The target was a DUF1636 domain-containing protein from Alphaproteobacteria, represented by a sequence that may cover only one of its domains: MTDDLAPRPRLAVCVTCKAGQEPAEGELRPGRRLFDALAERCSDADAPVELMAVECLSLCERGCSAAVSLAGKWSYLLGGLDAGKADDLLTYARAYAASKTGLVLPSKRPASLAAMVMGRIPPG

The starting design was a minibinder of 64 residues: SIYYYVRYLREQIKKRVGPNARLLAFWLEERIGDRYIFIVKVRIRRPNGEIEIKKYRFEVPIAA

A model of the two together, with the target as the first chain:
């Protein structure tokens, strides 16, 4: 099988995440707000990720969670996120896609995301 | 997928540590056969509002 078309990383965002706080009346949950911010930026056909909404990734009381994965690479659980980090997260996702193993050292991430990794799983 | 491991760890944390415990981070310590051994950092909220952070070892079946 040829792999001339490189698949995009999947970026799954926990949309049920409360970030350790009650949503304001009439406001979406923080996780949904992050998802929507990403979706807004990923409306073009050449978006850097395949964006997904998922449940039950709530790992951080002060921030939203997400996961990045791509076949053949390490998968990472990400925390401490919020809607304001959407651009940085997509910058990170491009670096992840370019990395053979999926590793992007903290110094190579946008500064706001240096400490976001909460865990990782080998390819498999 | 990574979702399997996160869900499994969350359920094991609830069972072993309690409903007020949360997964903060994990790292793979070892693979033994068809299982991963993770060291898991857990945040525990006490009734008086105090926060404890403890590490636990969890054995998780590797996803099929």
């Amino acid at each position: 099988m040829t792999d001339d078309l490189a698949p995009r990383p999947r970026l799954a965002v926990c949309v049920t995440c409360k970030a350790g706080q009650e949503p304001a009346e009439g406001e979406l949950r923080p996780g949904r707000r992050l998802f929507d911010a990403l979706a807004e930026r990923c409306s073009d056909a050449d978006a850097p990720v395949e964006l997904m909404a998922v449940e039950c990734l709530s790992l951080c009381e002060r921030g939203c969670s997400a996961a990045v994965s791509l076949a053949g690479k390490w998968s990472y659980l990400l925390g401490g996120l919020d809607a304001g980090k959407a651009d940085d997260l997509l910058t990170y996702a491009r670096a992840y896609a370019a990395s053979k193993t999926g590793l992007v050292l903290p110094s190579k991430r946008p500064a706001s995301l240096a400490a976001m990794v909460m865990g990782r799983i080998p390819p498999g | 997928s990574i979702y399997y491991y996160v869900r499994y760890l969350r359920e094991q944390i609830k069972k072993r540590v309690g409903p007020n415990a949360r997964l903060l981070a994990f790292w793979l310590e070892e693979r033994i056969g068809d299982r991963y051994i993770f060291i898991v950092k857990v945040r525990i909220r006490r009734p008086n509002g105090e926060i404890e952070i403890k590490k636990y070892r969890f054995e998780v079946p590797i996803a099929a």

The site combined a largely apolar patch of target strands, including V54, L77 and M118 to I121, with neighbouring loops bearing C56, L57, E61, R62 and P122. The binder met it with its first helix and two strands. At each step, a script made replacements in the incumbent, the best design so far, and the variant was compared with it. All structures and binding outcomes described here were computed, and none was measured.

The first step combined R10K and Y36E. In the binder's helix, R10 had rested on target C56 and hydrogen-bonded to its backbone, while Y36, in the second strand, had covered target P122. Predicted binding was greatly diminished. The variant could not be placed reliably on the target. A carboxylate is probably a poor partner for a proline ring, but the effects of the two replacements could not be separated.

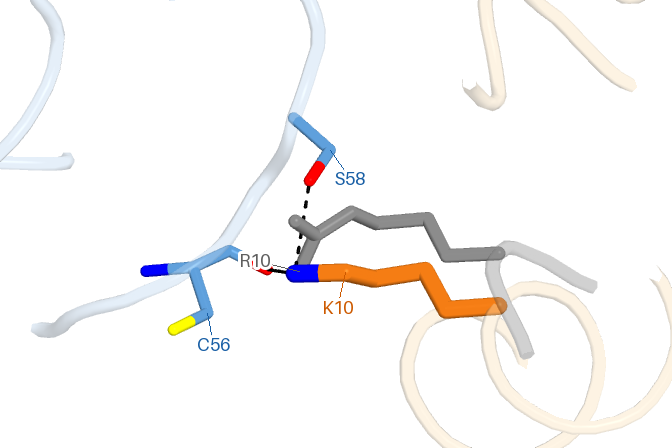
R10K beside target C56 and S58, with the old side chain in gray, the new one in orange and target residues in blue. Only one of the repeated predictions is pictured each time, with dashes for its possible hydrogen bonds; the text follows the consensus of the predictions, so the two can differ.

The second step paired I2V with Y36M. Helix residue I2 had nestled against target S75, Y76, L77 and I121, and Y36 against P122. Carrying both replacements, the binder was expected to attach far less firmly. No dependable arrangement emerged. Both new side chains were apolar, suggesting that size or shape mattered at one position at least.

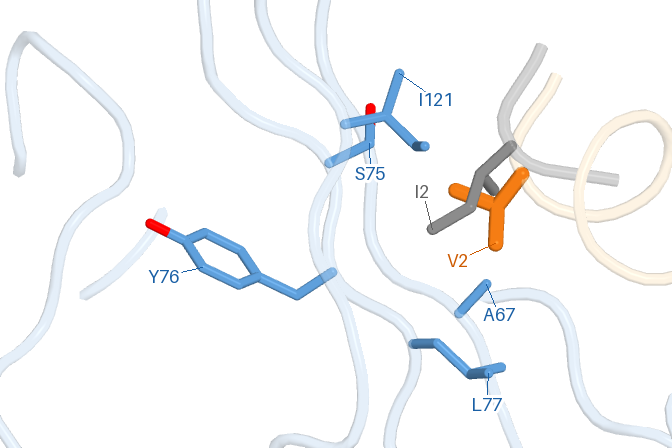
I2V among target A67, S75, Y76, L77 and I121.

The third step made I2R alone, replacing the same isoleucine beside target L77 and I121. When it was introduced, much looser binding was predicted, and the binder's position became uncertain. Arginine probably brought too much length, and a charge that is costly to bury, into a snug apolar space.

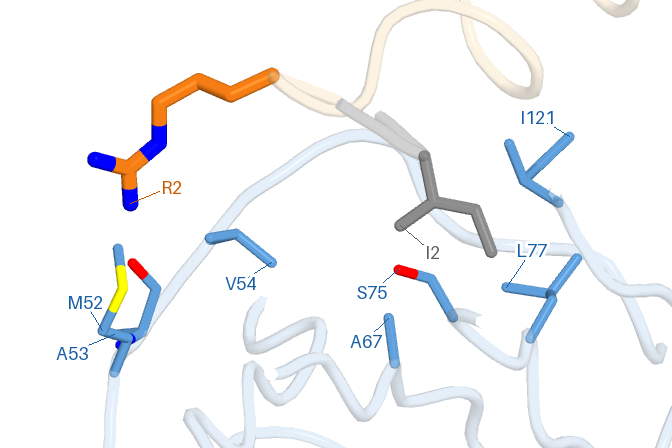
I2R, laid onto the earlier design's pose, near target V54, A67, S75, L77 and I121.

Next came F26P with F38L. In the binder's first strand, F26 had lain across target L77, G119, R120 and I121, with a main-chain hydrogen bond to M118; F38, in the second, had touched I121. The mutant's modelled binding was diminished. The binder shifted, leaving P26 against M118 and L38 only grazing R120 and I121. Binder R22 gained a salt bridge to target E61 and binder W27 reached L77, but R10 lost its bond to C56 and L28 left P122. Proline lacks both an amide hydrogen and an aromatic ring, which plausibly spoiled the strand pairing and packing, although F38L may have contributed.

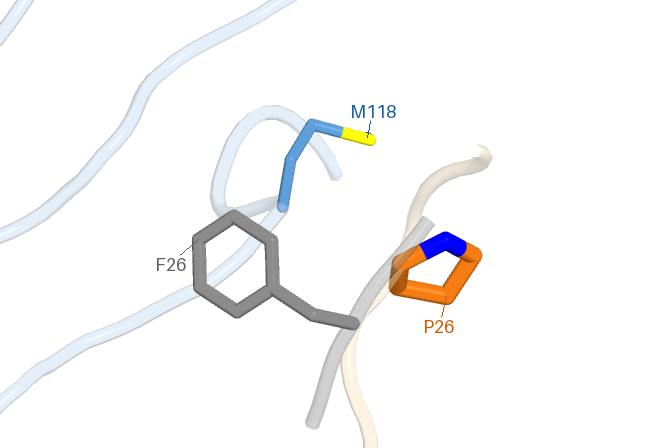
F26P beside target M118, with the old binder laid onto the new pose.

The fifth step, F26T, changed only the residue that spanned target L77 and G119 to I121. With threonine there, the binder was predicted to hold far less firmly, and no trustworthy complex was obtained. Threonine suits strands and can make the same backbone bonds, so the missing ring was the likely cause.

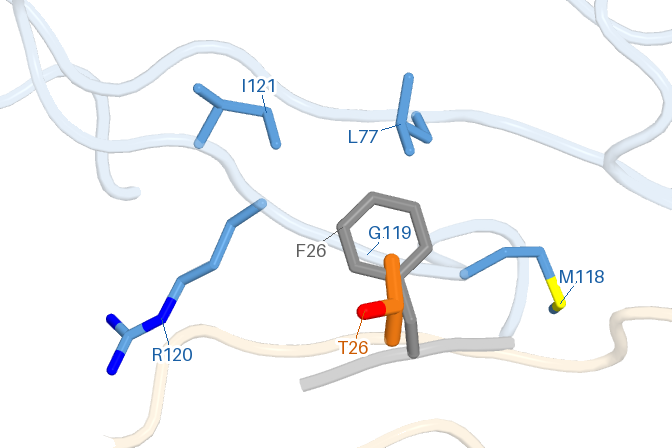
F26T with target L77 and M118 to I121.

The sixth step joined L23V, at a first-strand residue that had brushed target L59, to F26A, which removed the ring lying over L77 and I121. Together they gave much looser computed binding. The contacts could not be assigned with confidence. Loss of the ring could have sufficed, judging from F26T, but the share of L23V remained unknown.

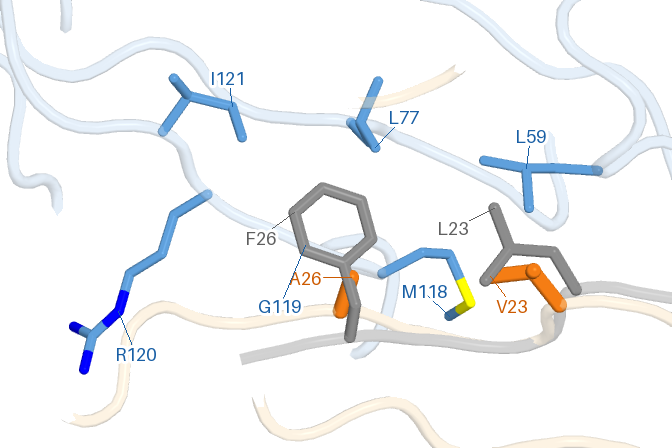
F26A and L23V with target L59, L77 and M118 to I121.

The seventh step, R43N, replaced a second-strand arginine that had leaned on target E61 and formed a salt bridge with it. Predicted binding was roughly preserved, and the incumbent was retained. N43 made no lasting contact with the target. The bridge apparently contributed little, as is common when water competes for charged groups.

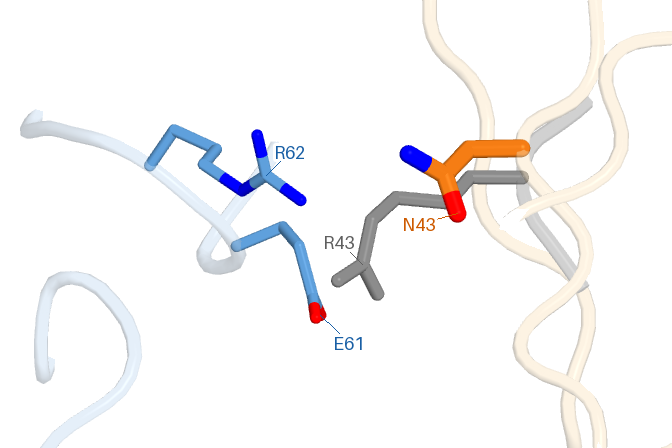
R43N near target E61 and R62.

In the eighth step, Y3S replaced a helix residue that had covered target A12, V54 and L57. Carrying serine, the binder was expected to attach less firmly. S3 scarcely reached L57, while binder R10 traded its packing on C56 for packing and a hydrogen bond with S58. Serine was probably too small and polar to cover this apolar surface.

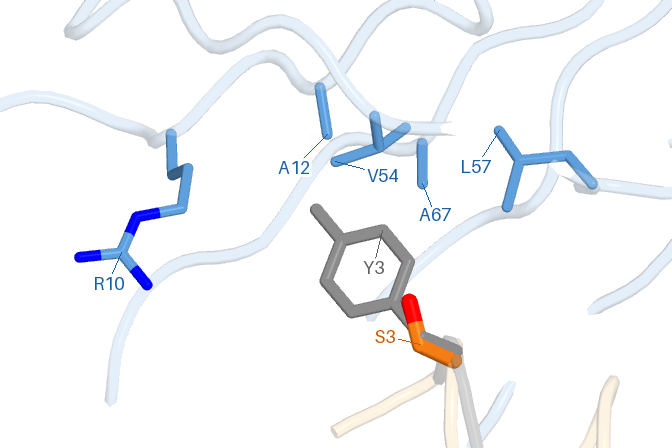
Y3S with target A12, V54, L57 and A67.

The ninth step combined I2Y, at the residue lodged against target S75 to L77 and I121, with L24F, at a first-strand residue that had skimmed L59 and M118. Once these were introduced, predicted binding became far looser, with no well-defined placement. Tyrosine may have been too bulky for position 2, although it was not tested alone.

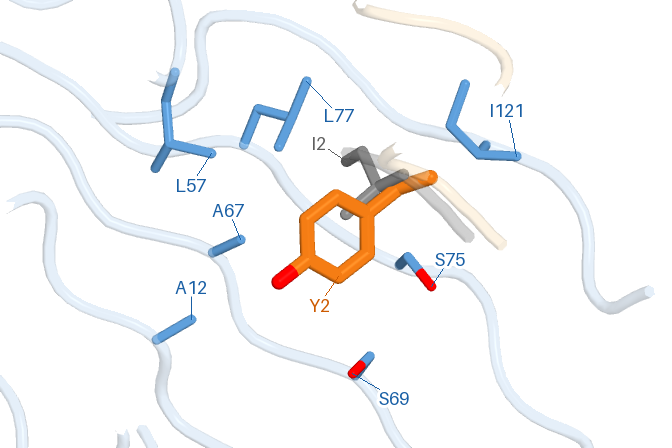
I2Y among target L57, A67, S75, L77 and I121.

I2L and F26Y followed, altering two binder residues that had both pressed on target L77 and I121. Modelled binding of this mutant was sharply diminished, and its contacts were left unresolved. Since one replacement merely moved a branch and the other added a hydroxyl, at least one of these positions seemed to demand a precise fit.

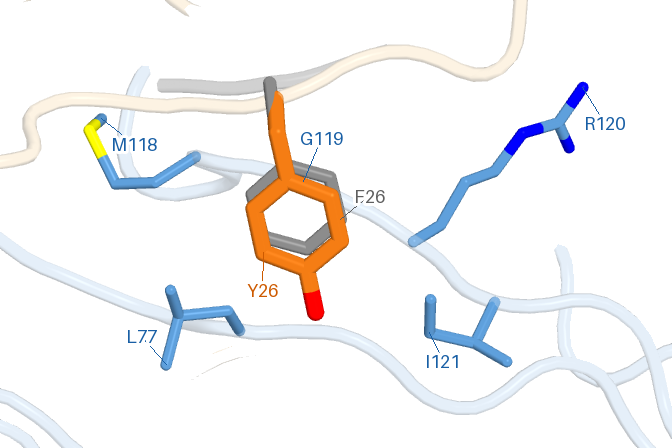
F26Y, laid onto the earlier design's pose, with target L77 and M118 to I121.

The eleventh step made F26H and Y36P, replacing the rings that had lain over target G119 to I121 and over P122, respectively. This binder was predicted to attach much less firmly, and the starting design remained the incumbent. No credible bound position was found. Histidine's polarity, proline's disturbance of the strand, or both could have been responsible.

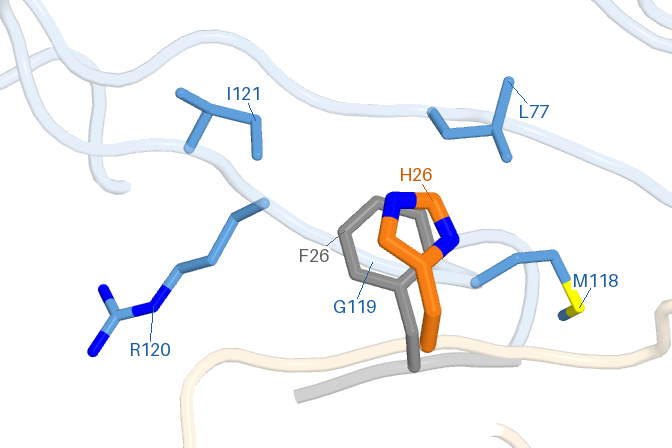
F26H, laid onto the earlier design's pose, with target L77 and M118 to I121.

The twelfth step, R10L, replaced the helix arginine that had touched target C56 and bonded to its backbone. With leucine introduced, tighter binding was predicted, and the variant became the incumbent. L10 only brushed C56, S58 and L59, and binder A25 eased away from M118, so the contacts did not explain the gain. Leucine may have been cheaper than a charged residue to shield from water beside this loop.

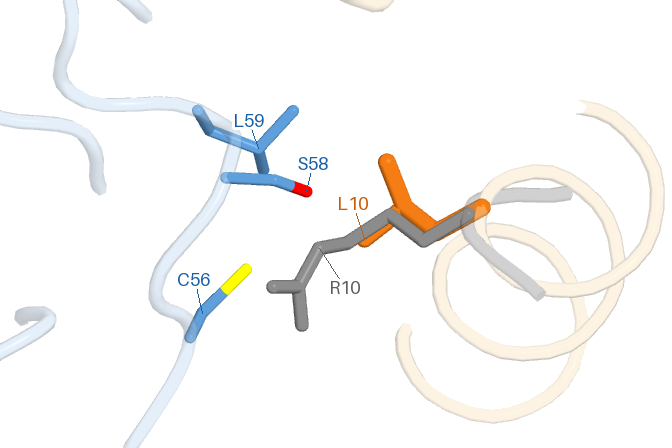
R10L beside target C56, S58 and L59.

On that background, L10G and F26W changed the leucine skimming the target's C56 loop and the phenylalanine lying across L77 and G119 to I121. Computed binding was diminished, and neither replacement was kept. G10 had no persistent partner. W26 retained the phenylalanine's contacts and added a hydrogen bond to the R120 backbone, while binder A25 settled back on M118. Glycine may have destabilised the helix, but the separate effect of tryptophan was unknown.

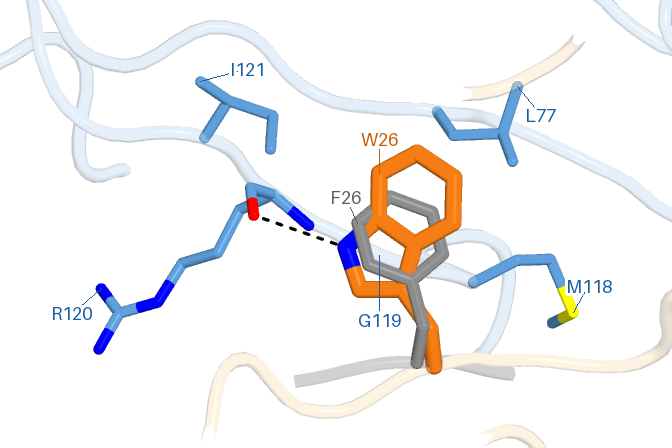
F26W with target L77 and M118 to I121.

The fourteenth step, Y36I, changed only the tyrosine resting on target P122. Carrying isoleucine, the binder was expected to hold less firmly than the incumbent. I36 maintained no contact with the target. Aromatic faces pack well against proline, and the shorter, branched side chain probably could not reach it.

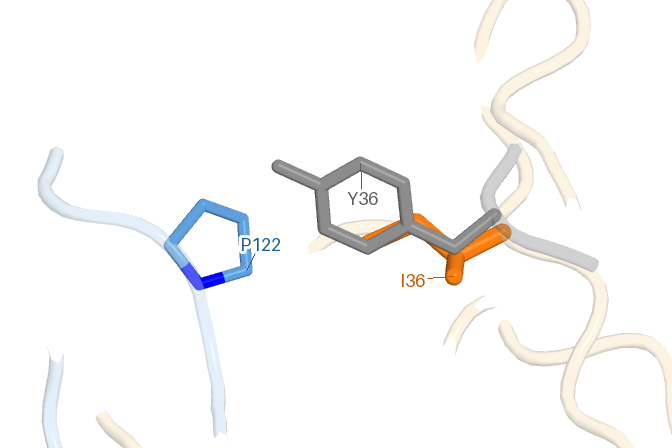
Y36I near target P122.

The fifteenth step introduced L24E and A25R at adjacent first-strand positions, both of which had only lightly touched target M118. Predicted binding tightened, and the pair joined R10L in a new incumbent. E24 formed a salt bridge with target R62, and R25 lay against M118. Charge complementarity and the reach of arginine's aliphatic stem were both plausible causes, but neither was isolated.

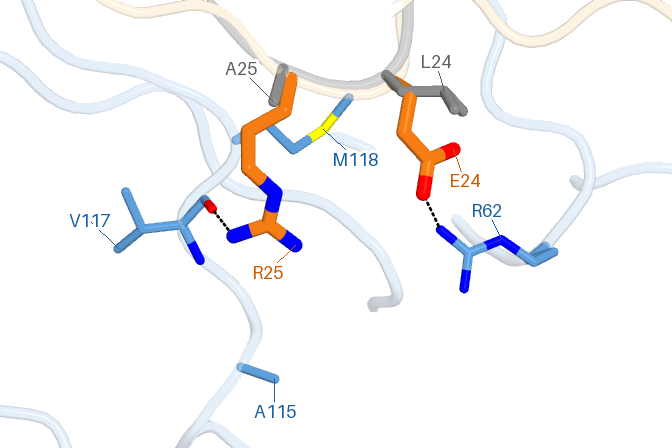
L24E and A25R with target R62, A115, V117 and M118.

The sixteenth step combined Y3M and L28I. In the incumbent, Y3 had covered target V54 and L57 and hydrogen-bonded to the E55 backbone, while first-strand L28 had met P122. The mutant's predicted binding was enhanced, and both replacements were kept. M3 still covered V54 and L57, without the hydrogen bond, and I28 still met P122. These contacts offered no clear explanation; flexible methionine may have fitted more closely, or isoleucine may have steadied the strand.

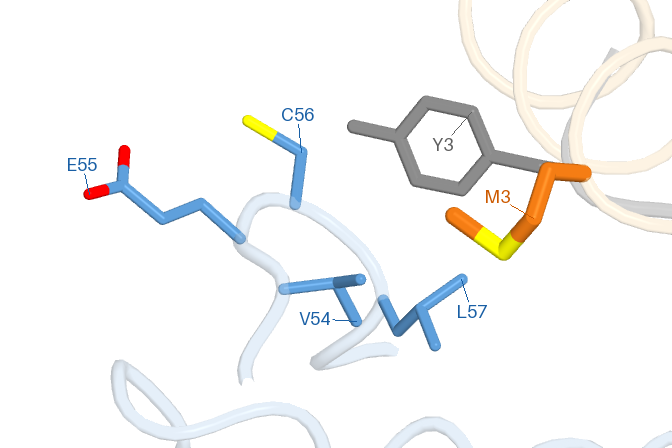
Y3M with target V54, E55, C56 and L57.

The best design overall carried Y3M, R10L, L24E, A25R and L28I. Its interface was modelled with confidence, and it was predicted to bind far better than the starting design. Its sequence was: SIMYYVRYLLEQIKKRVGPNARLERFWIEERIGDRYIFIVKVRIRRPNGEIEIKKYRFEVPIAA

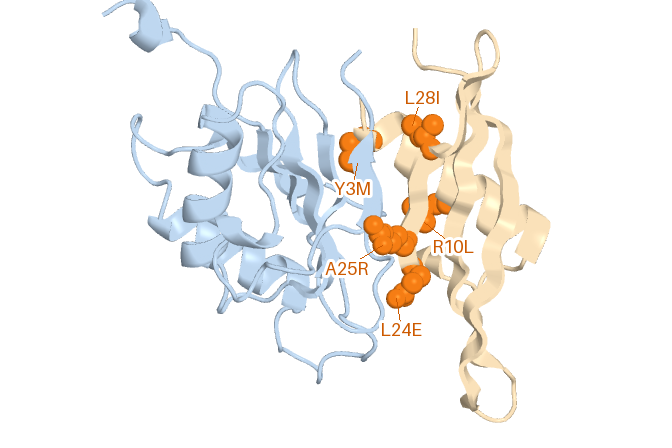
The whole final complex, with the target in pale blue, the binder in pale orange and side chains differing from the start as orange spheres.

Taken together, the predictions favoured a closely fitted apolar core over target L77 and I121. Binder I2 and F26 carried this core, with Y5, V6 and F38 around them and the F26 backbone paired with target M118. Isoleucine remained the best-supported choice at position 2 and phenylalanine at position 26, where tryptophan kept the contacts but was never assessed alone. Binder position 3 called for a sizeable, largely apolar side chain over target V54 and L57, while target P122 was best served by tyrosine at position 36 beside an aliphatic residue at 28.

At the rim, the predictions favoured leucine over arginine at binder position 10, and E24 with R25, as a pair, facing target R62 and M118; the original salt bridge from binder R43 appeared dispensable. They argued against arginine at position 2, a small side chain at 3 or 26, and loss of the aromatic ring at 36. Proline in the contacting strands and glycine in the helix also appeared best avoided, although each was seen only alongside another replacement.